Client: The target is thiamine biosynthesis protein ThiS from Acinetobacter: MSEINIQIEAYGGVTRFLPAETIHLKVENPIQVEQVLNQLIKKHPQAEQAVSLCACAIGENIISRQNTIDLDCTLVLLSPVAGG

The starting nanobody is: QVQLVESGGGLVQAGGSLRLSCAASGLTGTLQIMAWFRRAPGKEREFVAAIVVSSGRRYYADSVKGRFTISRDHAKNTVSLQMNSLRPEDTAVYYCAAEVVERSSSTGELEWIAYWGQGTRVTVSA

Here is the predicted structure of the unmutated complex.
């Protein structure tokens, strides 16, 4: 079974519920973005609602949670600028 | 009070260009993210582009990448969206948004607060 390392970067209000240091997740290869986020929430349950509202990006592209990751990368979480 | 005021919307033919601007005023906290969203008739609001203030990194929805460019003027607290190669499906009300971290006067704790502009209408005719 192969694994990849996903670095999580977070910006905006979601950072309130995540540790300050960089988060690294070892995950199966390949994996959907949604499943990476499920693992993140499992480790940080207090972040669940905030993470569920985030836009996800790799590089400069916003990506769907159904997208598949198959190599080491940085998954960026951008808190949506939403009222409420 | 934080206010976001959009400008630059209008009517344009397909293939044309528009530049939207958003001016932020009254900031009492630290600006984290500035972004553009849009709402097309009969649809939910969708993300268009964002810039993270601390890093300058920019992010785009797949549907606009390569055609739209977000930029920020650090000196004036403005964000712009250059929209090129416009298509009829880009027709929407475009909203500027900002996420700011502020210290609550009631609890003393930091709060992440989203502010929204009133929107500017963009219509792209066939």
């Amino acid at each position: 079974m192969s694994e990849i390392n996903i670095q999580i970067e977070a910006y905006g209000g979601v950072t309130r519920f995540l540790p300050a240091e960089t988060i690294h997740l070892k995950v199966e290869n390949p994996i959907q973005v949604e499943q990476v986020l499920n693992q993140l929430i499992k480790k940080h349950p207090q972040a669940e609602q905030a993470v569920s509202l985030c836009a996800c990006a790799i590089g400069e592209n916003i990506i769907s949670r159904q997208n598949t990751i198959d190599l080491d990368c940085t998954l960026v979480l951008l808190s949506p600028v939403a009222g409420g | 009070q934080v206010q976001l005021v959009e400008s630059g919307g209008g009517l344009v033919q397909a293939g044309g260009s528009l530049r939207l601007s958003c001016a932020a005023s009254g900031l009492t906290g630290t600006l984290q993210i500035m972004a553009w969203f849009r709402r097309a008739p009969g649809k939910e609001r969708e993300f268009v582009a964002a810039i993270v203030v601390s890093s300058g990194r920019r992010y785009y929805a797949d549907s606009v990448k390569g055609r739209f460019t977000i930029s920020r003027d650090h000196a004036k607290n403005t964000v712009s969206l250059q929209m090129n190669s416009l298509r009829p499906e880009d027709t929407a009300v475009y909203y500027c948004a900002a996420e700011v971290v502020e210290r609550s006067s009631s609890t003393g704790e930091l709060e992440w607060i989203a502010y929204w502009g009133q929107g500017t209408r963009v219509t792209v005719s066939a």

Consultant: All structures and binding effects here are computed predictions, so experiments might show something different.

Client: What happens with V to I at position 52 and S to T at position 54 in the binder's CDR2?

Consultant: This candidate ranks worse than the start. V52 rests against target Y11, which S54 only grazes, and the candidate has no reliable pose. The extra bulk may crowd Y11, but neither swap is tested alone.

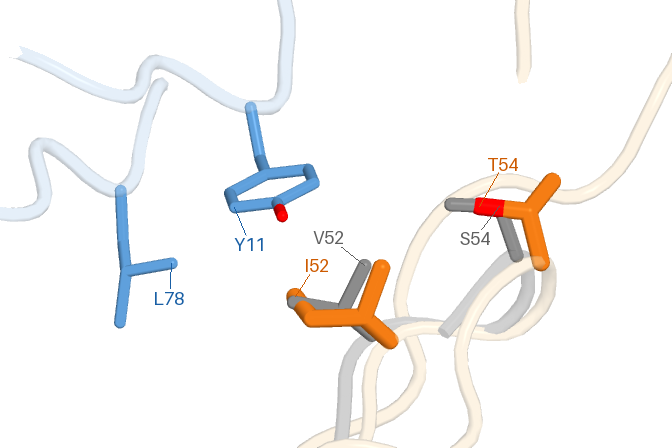
V to I at position 52 and S to T at position 54 near target Y11 and L78, with old side chains gray, new ones orange and target residues blue. The close-ups each come from a single predicted structure, whose polar contacts are dashed; the text goes by what most predictions agree on, which may be fewer bonds.

Client: And I to N at position 33, in CDR1?

Consultant: That is predicted to be deleterious. I33 also lies against target Y11. The new arrangement is uncertain, but a polar amide is probably a poorer partner for that ring.

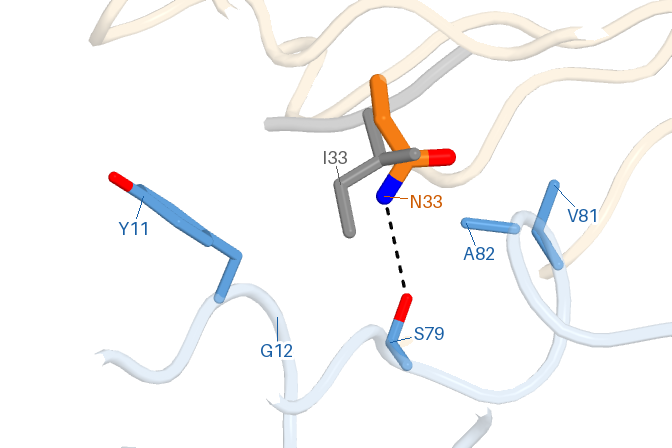
I to N at position 33, near target Y11, G12 and V81.

Client: What about I to Y at position 33?

Consultant: It also ranks worse, with no dependable pose. Tyrosine may be too large for the space isoleucine fills beside target Y11.

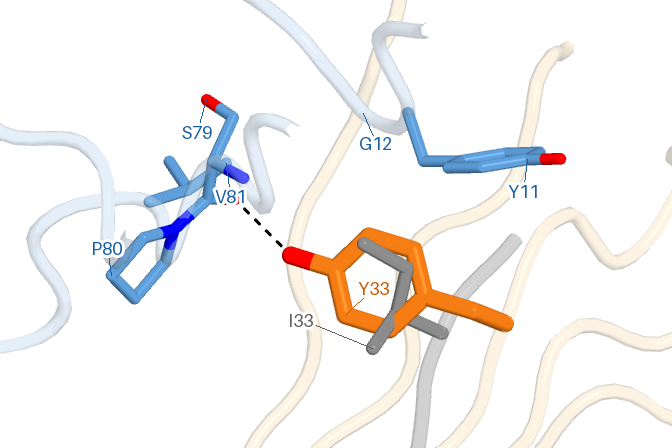
I to Y at position 33, near target Y11, S79 and V81.

Client: In CDR3, how do E to L at position 99 and A to Y at position 114 fare?

Consultant: They are expected to reduce affinity sharply. E99 hydrogen-bonds to the backbone of target G13, and both E99 and A114 touch target V81. The candidate cannot be placed reliably. Leucine's side chain cannot make that bond, though tyrosine's bulk could also contribute.

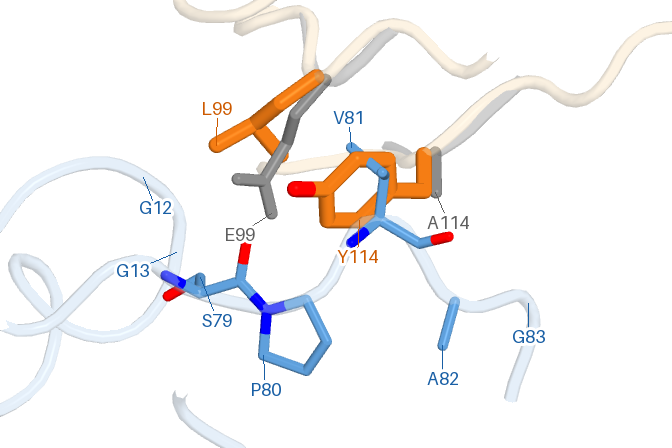
E to L at position 99 and A to Y at position 114, overlaid on the parent's pose near target G13 and V81.

Client: What about Q to E at position 32 with R to S at position 57?

Consultant: This candidate ranks better and becomes the parent sequence. In CDR1, Q32 has no stable contact, whereas E32 hydrogen-bonds to the backbone of target G12. In CDR2, S57 gives up arginine's salt bridge to target E9. The new bond may outweigh that loss, but the effects cannot be separated.

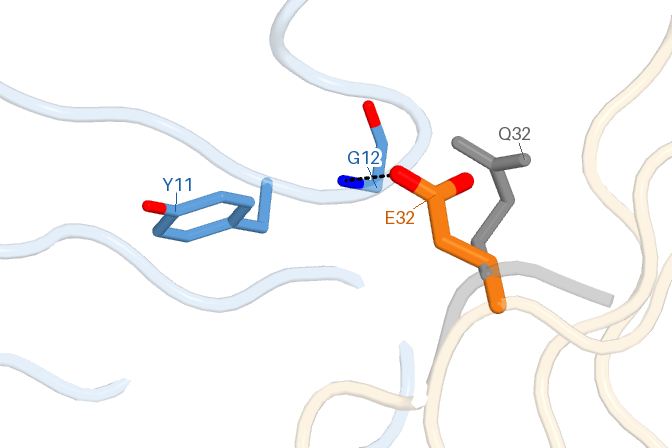
Q to E at position 32, beside target Y11 and G12.

Client: From there, Y to I at position 59 and W to T at position 112?

Consultant: The pair is predicted to be strongly deleterious. Y59, in CDR2, covers target A57, E60, I62, V76 and L78, while W112, in CDR3, lies over target G12, G13 and R16. No trustworthy pose emerges, and the smaller side chains presumably cannot replace those broad aromatic surfaces.

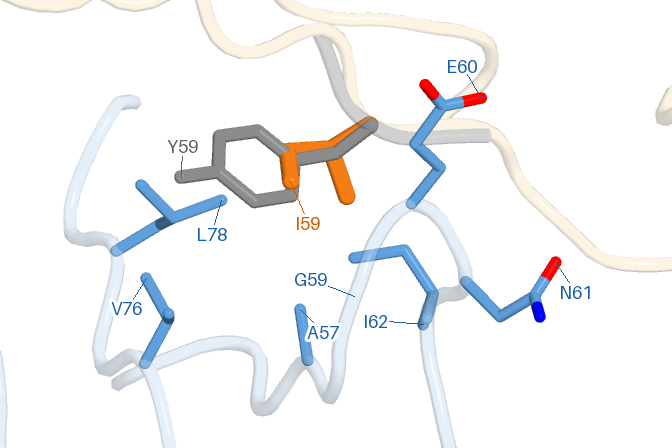
Y to I at position 59, among target A57, I62, V76 and L78.

Client: And Y to R at position 59 with E to I at position 99?

Consultant: That ranks far worse. The new contacts are uncertain, but it brings a charge to a largely hydrophobic patch and removes the carboxylate that bonds to target G13. Either could be costly.

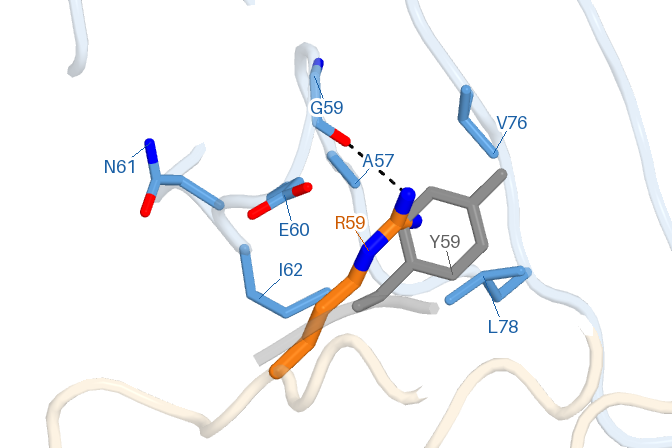
Y to R at position 59, near target E60, I62 and L78.

Client: What does S to K at position 55 do?

Consultant: It is expected to enhance affinity, and it joins the parent sequence. S55, in CDR2, has no lasting contact, while K55 forms a salt bridge with target E9 and a hydrogen bond to target Y11. Lysine's reach and charge seem to give E9 a partner again.

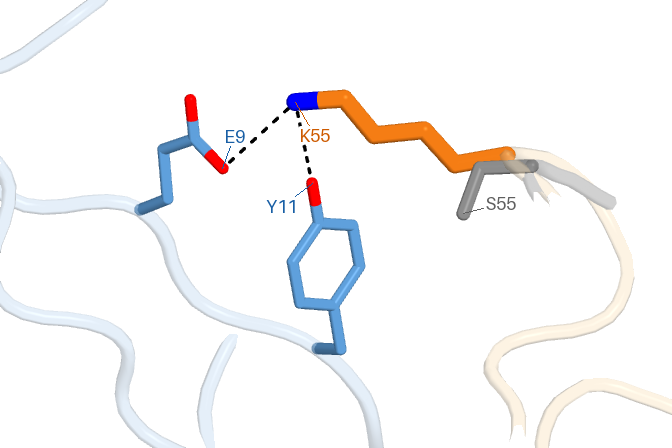
S to K at position 55, beside target E9 and Y11.

Client: How about E to S at position 99 alone?

Consultant: It ranks worse. Serine loses the bond to target G13 and only brushes target V81, and binder A114 and W116 lose their V81 contacts too. This suggests that glutamate both reaches the target backbone and helps position CDR3.

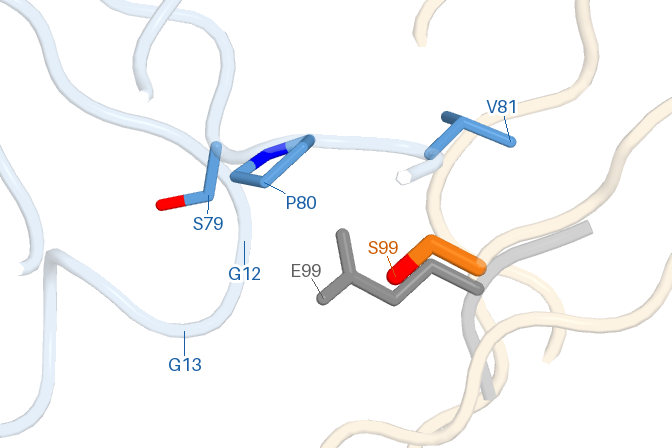
E to S at position 99, near target G13, S79 and V81.

Client: What about Y to R at position 59 with A to W at position 114?

Consultant: A large drop in affinity is predicted. R59 keeps much of tyrosine's footprint and bonds to the backbone of target G59, but loses target L78. W114 retains target V81 and adds packing and a backbone hydrogen bond at target P80. Elsewhere, binder K55 loses its salt bridge, and binder A97 and W116 leave V81. The new bonds apparently cannot offset the disruption.

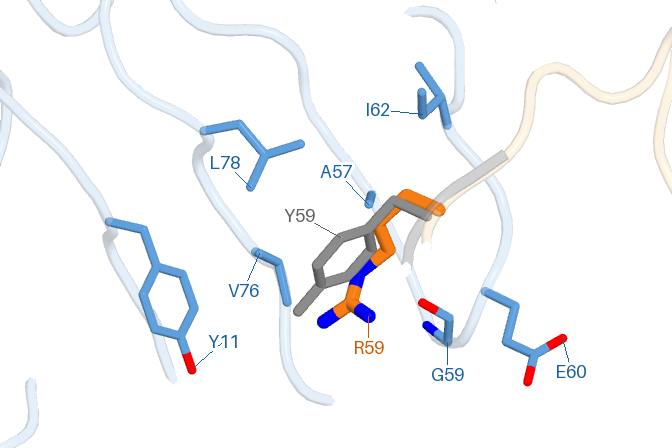
Y to R at position 59, near target G59, I62 and L78.

Client: And V to W at position 52 with Y to L at position 59?

Consultant: This candidate ranks far worse, and its placement is unresolved. Tryptophan may overfill valine's space against target Y11, while leucine, although hydrophobic, may cover less of the target than tyrosine does.

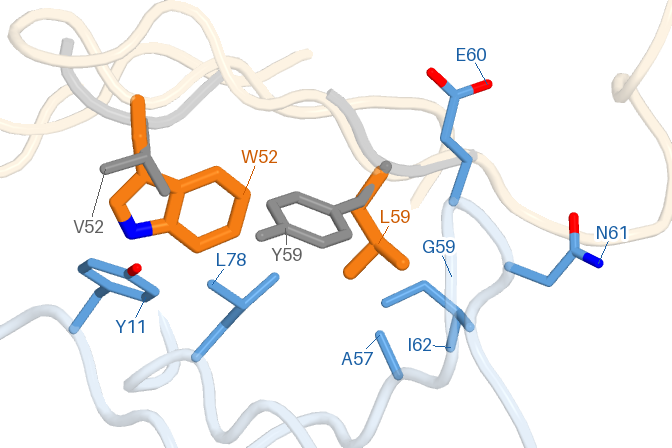
V to W at position 52 and Y to L at position 59, overlaid on the parent's pose near target Y11, I62 and L78.

Client: What happens with L to V at position 110?

Consultant: That is predicted to be neutral and is not kept. Either side chain at this CDR3 position only skims target R16, so there seems little to gain or lose.

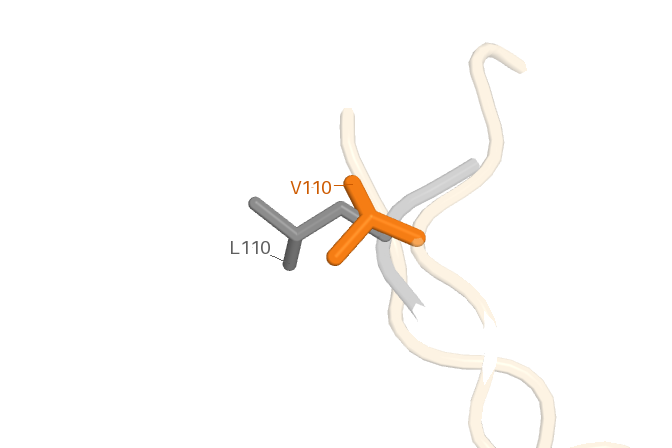
L to V at position 110, with no target residue close enough to draw.

Client: And A to I at both positions 97 and 98?

Consultant: The candidate ranks about the same, so the parent sequence stays. At the base of CDR3, A97 touches target V81 and A98 grazes it. Neither isoleucine holds a target contact, and binder W116 also leaves V81, suggesting that these contacts are dispensable.

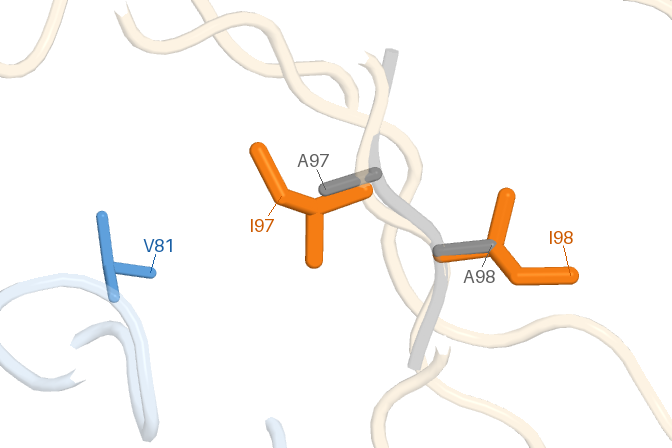
A to I at positions 97 and 98, near target V81.

Client: What about L to E at position 110 with W to Y at position 112?

Consultant: Predicted affinity is essentially unchanged, and neither swap is kept. E110 loses leucine's faint contact with target R16. Y112 covers target G12, G13 and R16 as tryptophan does, adding a hydrogen bond to target T15. Binder E99 gains contact with G12 while binder E32 loses its bond there, so the changes may balance.

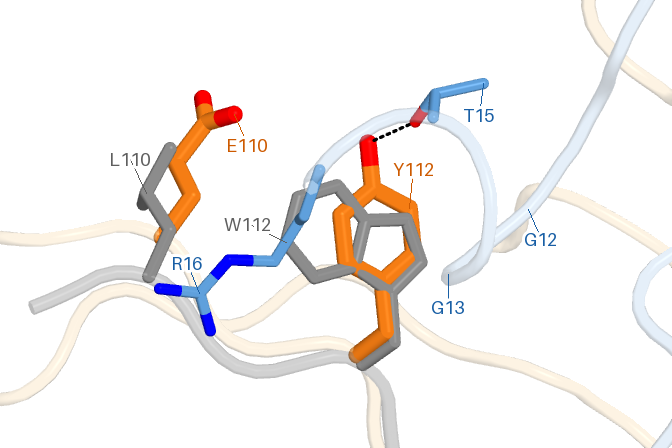
L to E at position 110 and W to Y at position 112, with target G12, G13, T15 and R16.

Client: How do S to K at position 57 and A to W at position 114 fare?

Consultant: Together they are predicted to be beneficial, and both enter the parent sequence. Where serine has no stable contact, K57 forms a salt bridge with target E9. W114 keeps alanine's contact with target V81, lies against target S79, and hydrogen-bonds to S79 and the backbone of target P80. Binder E99 gains contact with target G12 and a bond to S79, although binder E32 and K55 lose their polar bonds.

Neither swap earns the credit alone. Still, W114 is accommodated here, which points to R59 as the likelier problem in their earlier pairing.

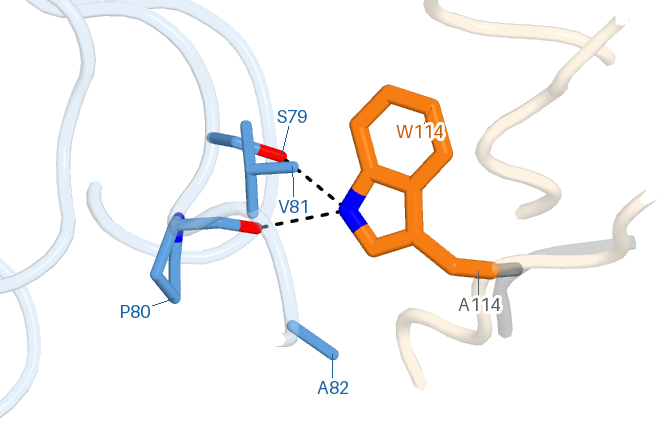
A to W at position 114, beside target S79, P80 and V81.

Client: And E to L at position 99 with W to Y at position 114?

Consultant: That ranks far worse. L99 still touches target G12 but loses the hydrogen bonds to target G13 and S79. Y114 stays engaged, bonding to the backbone of target S79 and P80 and resting against P80 and V81. Losing glutamate is the likelier cause, given the result with serine at 99, though tyrosine may contribute.

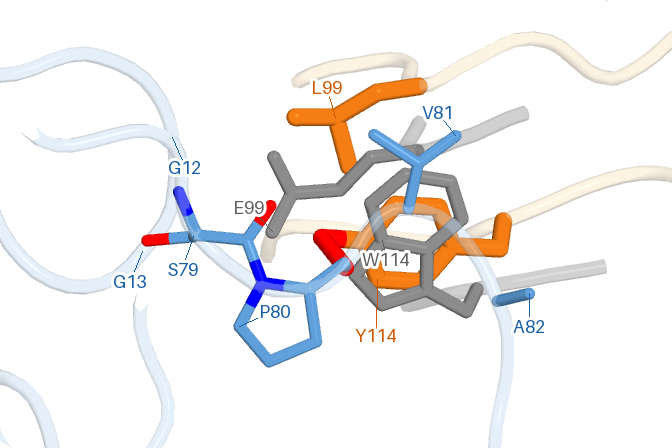
E to L at position 99 and W to Y at position 114, near target G13, S79, P80 and V81.

Client: Which candidate is best overall?

Consultant: The one carrying E32, K55, K57 and W114, which ranks far better than the start and has a confidently predicted interface: QVQLVESGGGLVQAGGSLRLSCAASGLTGTLEIMAWFRRAPGKEREFVAAIVVSKGKRYYADSVKGRFTISRDHAKNTVSLQMNSLRPEDTAVYYCAAEVVERSSSTGELEWIWYWGQGTRVTVSA

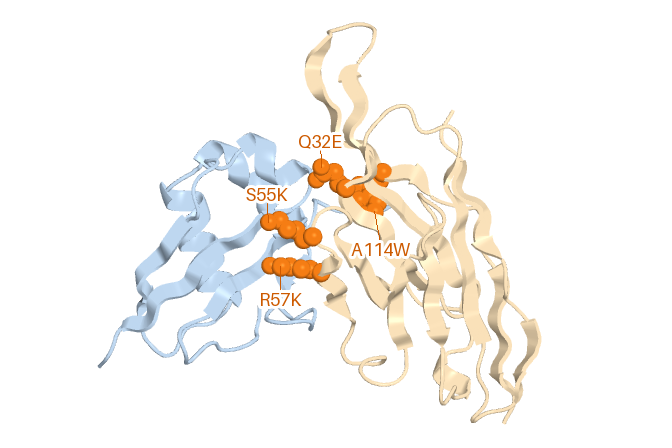
The final complex, with the target pale blue, the binder pale orange and side chains that differ from the start as orange spheres.

Client: So what does this target want from a binder?

Consultant: The predictions favor tyrosine at binder position 59, spread over the hydrophobic patch around target I62, V76 and L78, and glutamate at 99, accepting hydrogen bonds from target G13 and S79. They favor compact hydrophobic residues, I33 and V52, against target Y11, and an aromatic ring at 112 over target G12, G13 and R16.

The best candidate also has tryptophan at 114 along target S79 to V81, and lysines at 55 and 57, with K57 pairing with target E9 and K55 resting on Y11. E32 is carried along, though its hydrogen bond does not persist. Framework contacts remain untested: binder F37 meets target V81, F47 meets target I62, K65 meets target N61, and Y60 pairs backbone to backbone with target E60 and I62.

The predictions disfavor replacing E99 or putting asparagine or tyrosine at 33. On the evidence of paired swaps only, they also disfavor replacing Y59 or enlarging V52. The swaps tried at 97, 98 and 110 offer no predicted gain.